Side-chain replacements in a minibinder against U-scoloptoxin(11)-Ssd2a

A phenylalanine on a β-strand, with tyrosines and glutamates nearby, marks the site addressed here on the arthropod protein U-scoloptoxin(11)-Ssd2a. The binder is a 74-residue miniprotein. All structures and effects described come from computation, and none has been measured experimentally.

Target sequence: MFQFCLLILLLAPGRFFSALGKPQETLTVENREGSDSKAIPTCREASFCAFLQKNPIDSNLDVLPTCTCTGGTTCSHSWDPNDGKSITEGNKQFKFCSNVPDTIKHECSAEEKALTGIFEEDKVTKKHLAYYGFLHCICPEHSDYPENSYDGTETVEGDKKITTEYYHCERLKTCKSDDTCHALAIGETKKIYYKDCNCPEGQTCPFELKSAYKTEYKETTDKFTTYSMRCQ

Starting binder sequence: MRKLVDLETKRDEDGDIYYVVYLYDADDLDDPDVYIIDGLIVYYEDDPDGENPVPYSLLNKIIIGSISGVVNLS

Backbone model:
């Protein structure tokens, strides 16, 4: 008898269903509190202000702003390789507040640092304070930024801990005959694109869903169907 | 462990932009780790009070992973 009352309470309106802390299941917009700390930082000289990624299968564009431009400049969030304020690396585009300096308009050599990330945090509270990204050269087509940083540095400046990490270009592996070169997973609310390898010379990775060599449905929460492509 | 990164741009009721980042296990595509980025505020979606702060090393991997679409967390 007592368990039925408890079960009924657990089935009551969702405002009381949060004992596990995971899901306020709805993907609804939440009103978040954040006073002055909501604003992204002002860009440093020559830092990029936004990063764009275009899904090559359906042309969906993702935008990640990193800092706010000043001095009468604005950060474009539109895909435009020819605006003079962008560096394009395949399906990726870095946006700048001003014209791109000639010093970064060269292909990265194997020894060059391609990208520097600077992270600032409050030394005591550990709150994130800023991210600044610096592009030093252009990664060759079909390269990416491996997660393995060089030895980054950590310094303390007043109340801030500053972490600097370096990234170099690394060519993605060449696909073997059975490899998936890229894929698109399509769920009820989300699409996930990923690229695993580069096709060998003379072959291409198909961009059309109907060209998938494998279509795999997964009974997940979002019910993904994955369309996998193979070099041809 | 290889994770697939999905980034979504969202607007709150006031029209202010925030971001949702999903880290999926590439082998399972279920129960992603979910992060909210609202300017300088970064938290796990299921911990809005920030009792378990997102480590800044993970934040860097999330940003780079958003560029690459894939990140290794191990």
């Amino acid at each position: 008898m007592f368990q039925f009352c408890l079960l009924i309470l657990l089935l009551a309106p969702g405002r009381f269903f949060s004992a596990l802390g995971k899901p306020q299941e709805t993907l609804t917009v939440e009103n978040r509190e954040g006073s002055d700390s909501k604003a992204i930082p002002t860009c440093r000289e020559a830092s990029f202000c936004a990063f764009l990624q275009k899904n090559p299968i359906d042309s969906n564009l993702d935008v990640l702003p990193t800092c706010t431009c000043t001095g009468g400049t604005t950060c474009s969030h539109s895909w435009d390789p020819n605006d003079g304020k962008s560096i394009t690396e395949g399906n990726k585009q870095f946006k700048f507040c001003s014209n791109v300096p000639d010093t970064i308009k060269h292909e990265c050599s194997a020894e060059e640092k391609a990208l520097t990330g600077i992270f600032e945090e409050d030394k005591v509270t550990k709150k994130h304070l800023a991210y600044y990204g610096f592009l030093h050269c252009i990664c060759p087509e079909h390269s990416d930024y491996p997660e393995n940083s060089y030895d980054g540095t950590e310094t303390v400046e007043g109340d801030k801990k500053i972490t600097t990490e370096y990234y170099h270009c690394e060519r993605l592996k060449t696909c073997k005959s059975d490899d998936t070169c890229h894929a698109l997973a399509i769920g009820e609310t989300k699409k996930i694109y990923y690229k695993d390898c580069n096709c060998p010379e003379g072959q291409t990775c198909p961009f059309e869903l109907k060209s998938a060599y494998k279509t795999e449905y997964k009974e997940t929460t979002d019910k993904f169907t994955t369309y996998s492509m193979r070099c041809q | 462990m290889r994770k697939l990164v999905d980034l979504e741009t969202k607007r709150d009721e006031d029209g202010d932009i925030y971001y949702v980042v999903y880290l999926y296990d590439a082998d399972d595509l279920d129960d992603p780790d979910v992060y909210i980025i609202d300017g300088l505020i970064v938290y796990y979606e299921d911990d809005p009070d920030g009792e378990n702060p997102v480590p800044y090393s993970l934040l860097n991997k999330i940003i780079i992973g958003s560029i690459s679409g894939v990140v290794n967390l191990s």

In the starting model, the binder's helix lies against target Phe119, Tyr131 and Tyr167. Its first two strands meet target Lys190, Ile192 and Tyr194, and the loop around binder position 40 runs beside target Ser37 and Lys38. Each variant is built on the best design so far and compared with it.

Glu8→Tyr/Asp27→Glu, in the first strand and a loop, sharply decreases predicted affinity. Glu8 only grazes target Thr189 and Lys190, as Asp27 does target Lys218, and the variant cannot be placed reliably on the target. Losing an acid near Lys190 may matter, but the two replacements are not separated, and neither is kept.

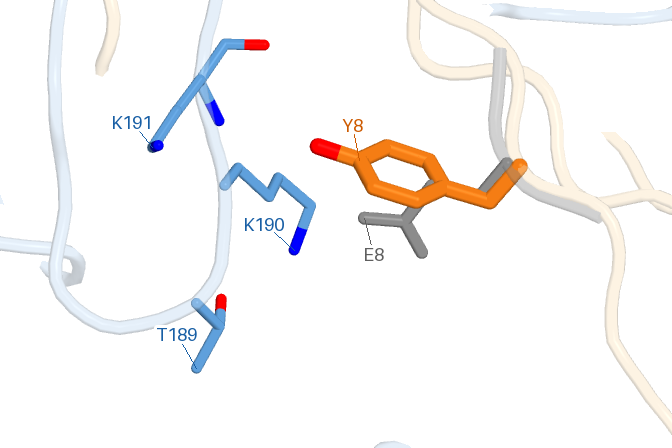
Glu8→Tyr overlaid on the earlier pose near target Thr189, Lys190 and Lys191, with the old side chain gray, the new one orange and target residues blue. The close-ups each come from a single predicted structure, whose polar contacts are dashed; the description keeps to bonds found in a majority of the models.

Tyr22→Phe, in the second strand, is computed to be unfavorable. Tyr22 rests against target Lys190, whereas the Phe variant has no dependable binding mode. Only the hydroxyl is removed, which suggests that a polar ring tip suits this environment, although no hydrogen bond to the target is seen. Tyr22 stays.

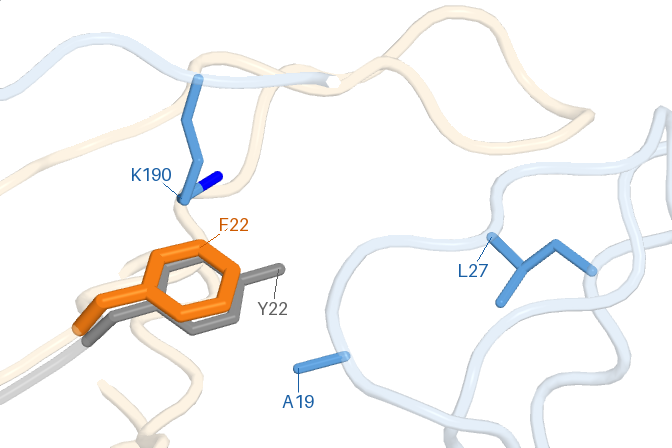
Tyr22→Phe with target Ala19, Leu27 and Lys190.

With Ile41→Asp, in the fourth strand, computed binding goes up. Ile41 merely brushes target Gly34, Ser37 and Lys38, and Asp41 makes no lasting contact as the binder repositions. Direct contacts do not explain the gain, though an acid may suit this polar spot better than a poorly buried hydrophobic group. The variant becomes the best design so far.

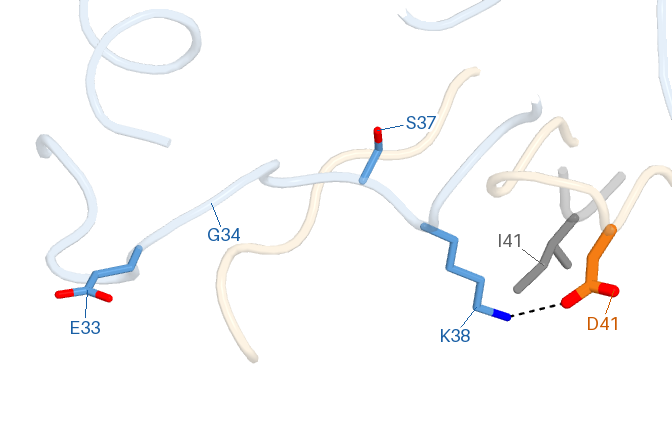
Ile41→Asp with target Glu33, Gly34, Ser37 and Lys38.

Lys61→Phe, in the helix, leaves predicted affinity essentially unchanged. Lys61 is by now only marginally in touch with target Glu147, and Phe61 finds no consistent partner. The binder moves, gaining a backbone hydrogen bond from Ile67 to target Lys195 but losing the salt bridge from Asp6 to target Lys190, changes that may offset each other. Lys61 is retained.

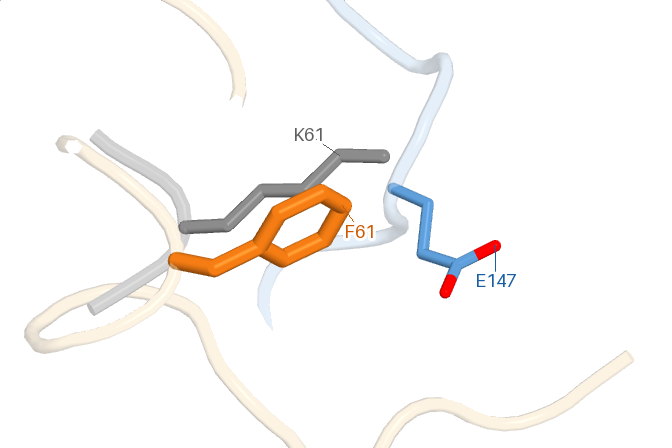
Lys61→Phe with target Glu147.

The loop replacement Gly39→Gln is predicted to diminish binding. Gly39 skims target Lys38, Ala39 and Ile40, while Gln39 presses against Ala39. In the altered pose the helix gains aromatic contacts, but binder Asn60 loses its hydrogen bond to target Tyr131 and Leu7 leaves target Leu64. The loop may need glycine's small size or flexibility, and Gly39 remains.

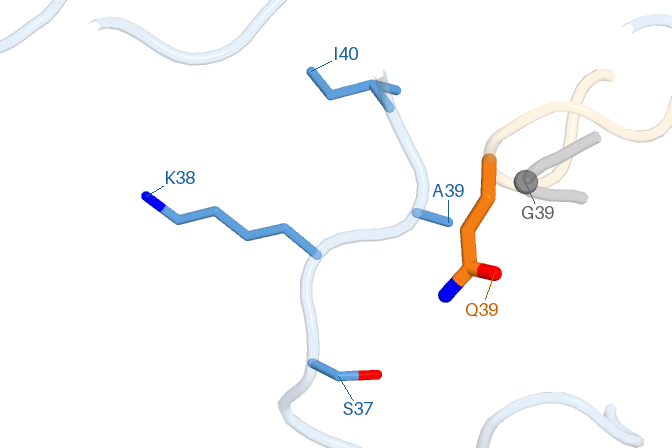
Gly39→Gln with target Ser37, Lys38, Ala39 and Ile40.

Leu40→Asn, in the same loop, greatly increases predicted affinity. Leu40 offers only nonpolar contact with target Pro41 and Leu129. Asn40 lies along target Lys38, Ala39 and Ile40, pairs its backbone with that of Lys38, and hydrogen bonds to His128 and the backbone of Leu129. A short amide, able to both donate and accept, appears well matched to these polar groups. The binder also resettles so that Tyr56 hydrogen bonds to target Glu165. Asn40 is carried forward alongside Asp41.

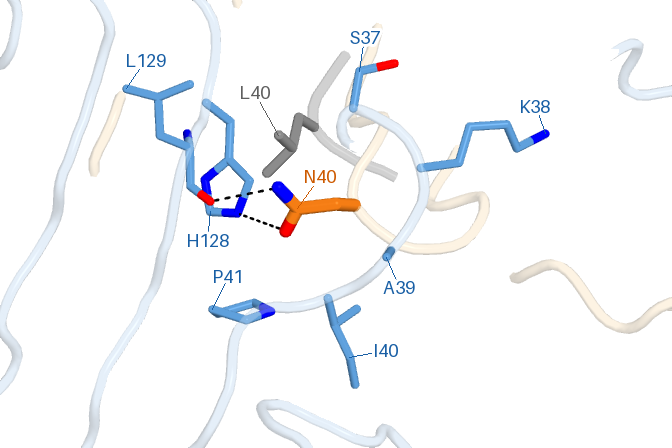
Leu40→Asn with target Ser37 to Pro41, His128 and Leu129.

Computed binding goes down steeply with Asn40→Asp/Val70→Ile, in that loop and the fifth strand. Asp40 loses the hydrogen bonds of Asn40 and keeps only a faint contact with target Lys127. Val70 touches target Lys190 and hydrogen bonds through its backbone to Asn55; in the displaced binder, Ile70 meets target Gln53, Asn55 and Asn91 and pairs with the Tyr193 backbone. Loss of the amide donor is a plausible cause, but a change in strand pairing could also contribute. Both replacements are dropped.

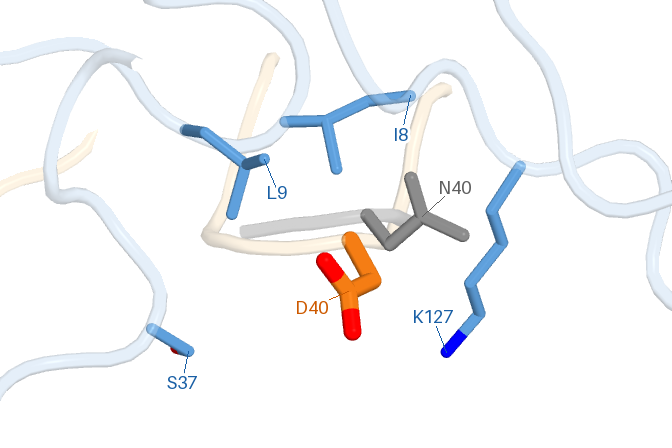
Asn40→Asp, with the old binder overlaid on the new pose, near target Ile8, Leu9, Ser37 and Lys127.

In the helix, Asn60→Asp decreases predicted affinity. Asn60 sits against target Phe119 and Tyr131 and hydrogen bonds to the latter. Asp60 keeps Phe119 and bonds to Tyr167 instead, but brings a negative charge close to target Glu165. Repulsion probably contributes to the accompanying movement, in which binder Asn40 comes away from target Lys38 and Ala39. Asn60 is kept.

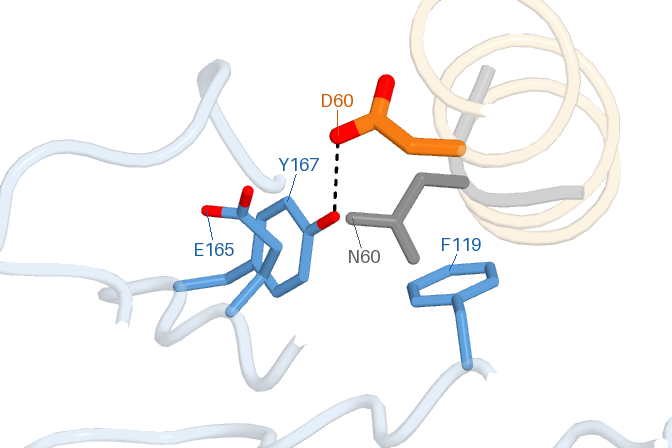
Asn60→Asp, with the old binder overlaid on the new pose, near target Phe119, Glu165 and Tyr167.

Asn40→His is computed to be strongly unfavorable. His40 touches target Ala39 and Leu129 and bonds to the backbone of His128, but gives up the hydrogen bonds to the Lys38 and Leu129 backbones. The binder reorients, and although Asp41 gains a salt bridge to target Lys127, Tyr56 loses its bond to target Glu165. Polarity alone seems insufficient here, with the size and geometry of the amide also counting. Asn40 stays in place.

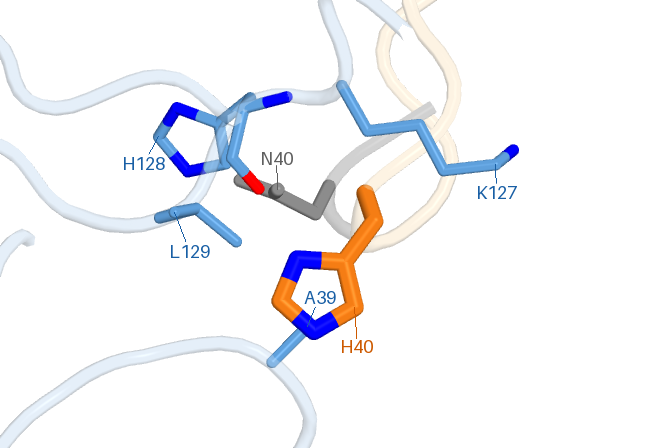
Asn40→His, with the old binder overlaid on the new pose, near target Ala39, Lys127, His128 and Leu129.

Leu4→Ile/Asp6→Glu, both in the first strand, is predicted to boost binding. Leu4 contacts target Tyr194, and Ile4 reaches Ile192 as well. Glu6 preserves the salt bridge that Asp6 makes to target Lys190. That lysine gains a hydrogen bond from binder Tyr24 while parting from Glu8 and Tyr22. Fuller hydrophobic coverage and a longer acid could each help, so the credit belongs to the pair, which enters the best design so far.

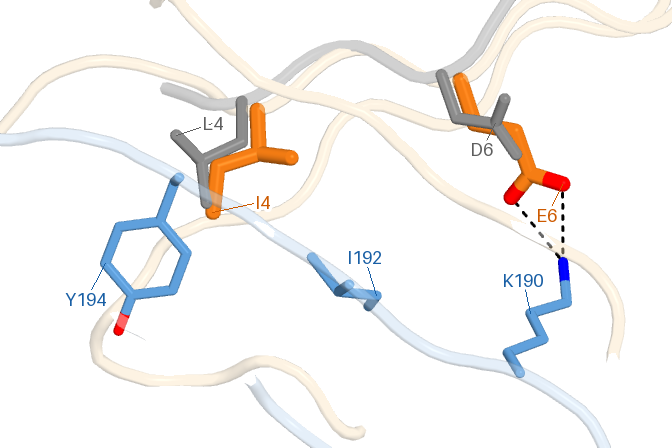
Leu4→Ile/Asp6→Glu with target Lys190, Ile192 and Tyr194.

For Tyr56→Ser, in the loop before the helix, computed binding goes down. Tyr56 spans target Phe119, Thr163 and Glu165 and hydrogen bonds to Glu165. Ser56 still touches Phe119 and bonds to Glu121, but the other contacts disappear, and the repositioned binder loses the salt bridge from Arg2 to target Asp144. A small hydroxyl residue apparently cannot match the ring's reach and surface, and Tyr56 is retained.

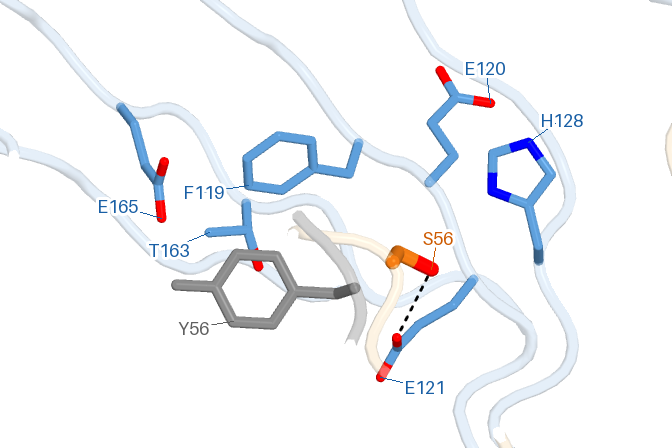
Tyr56→Ser with target Phe119, Glu121, Thr163 and Glu165.

The loop replacements Ala26→Ile/Asp46→Ser have no appreciable effect on predicted affinity. Ile26 lies against target Tyr194 just as Ala26 does, and position 46 has no persistent partner in either form. The added bulk reaches no new target residue, and the pair is not adopted.

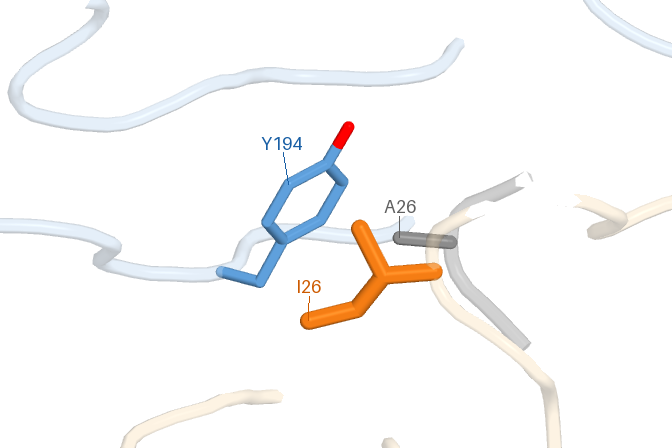
Ala26→Ile with target Tyr194.

Asn60→Glu is predicted to diminish binding severely. Asn60 at this stage contacts target Phe119 and hydrogen bonds to Tyr131 and Tyr167, whereas the Glu variant yields no trustworthy complex. Together with the Asp result, this suggests that negative charge is poorly tolerated among these rings next to Glu165, and the longer chain may add crowding. The helix keeps Asn60.

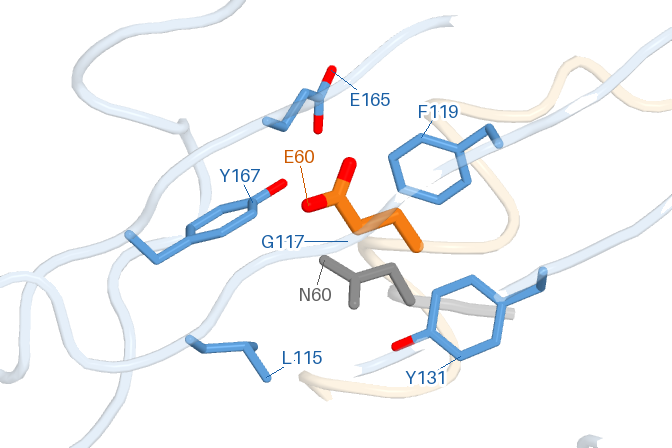
Asn60→Glu overlaid on the earlier pose near target Phe119, Tyr131, Glu165 and Tyr167.

Predicted affinity decreases greatly with Val71→Leu, in the fifth strand. Val71 touches target Ile57 and Asp58 and pairs its backbone with Lys191. Leu71 ends up beside target Glu147 instead, and the salt bridges from binder Arg2 and Glu6 are lost. Valine's compact, β-branched side chain favors strand geometry and probably helps hold the pairing in register. Val71 is kept.

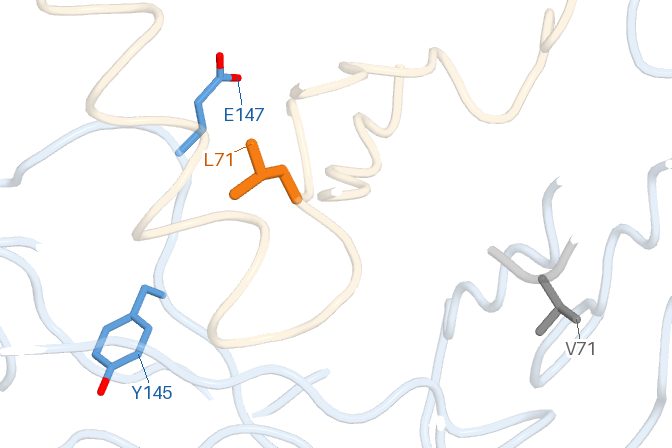
Val71→Leu, with the old binder overlaid on the new pose, near target Tyr145 and Glu147.

Glu13→Asp, in a loop, is computed to be neutral. Neither acid engages the target consistently, so shortening the side chain has little to act on. The replacement is not carried forward.

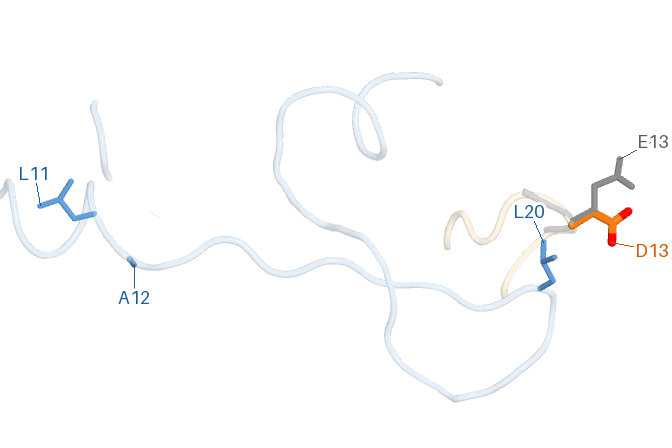
Glu13→Asp with target Leu11, Ala12 and Leu20.

The best design overall carries Leu4→Ile/Asp6→Glu/Leu40→Asn/Ile41→Asp. Its predicted affinity is far higher than that of the starting design, and its interface is modelled with confidence.

Final binder sequence: MRKIVELETKRDEDGDIYYVVYLYDADDLDDPDVYIIDGNDVYYEDDPDGENPVPYSLLNKIIIGSISGVVNLS

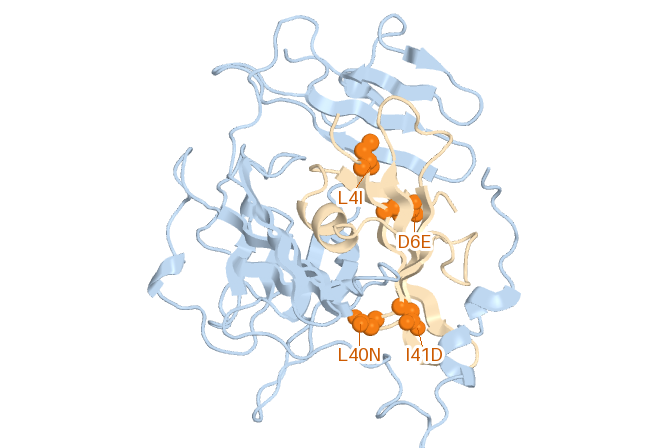
The final complex, with the target pale blue, the binder pale orange and the side chains that differ from the start as orange spheres.

The predictions favor a binder with small neutral amides at two positions: Asn40, bonding to target His128 and the Leu129 backbone, and Asn60, bonding to target Tyr131 and Tyr167. Target Phe119 and Glu165 are well served by the ring and hydroxyl of Tyr56. Binder Ile63 and Ile64 cover further aromatic residues, although neither is varied here. At target Lys190, Ile192 and Tyr194, the preferred combination is a branched hydrophobic residue at binder position 4 with an acid at position 6, while the fifth strand pairs with the target backbone and does better with Val71 than with Leu.

Gly39, Tyr22 and Asp41 are also favored over the alternatives tried, for less certain reasons, and the replacements at positions 13, 26, 46 and 61 offer no computed gain. The models argue against an acid at position 60, a bulky residue at 39 or 40, loss of the ring at 56, and changes that disturb the pairing of the fifth strand.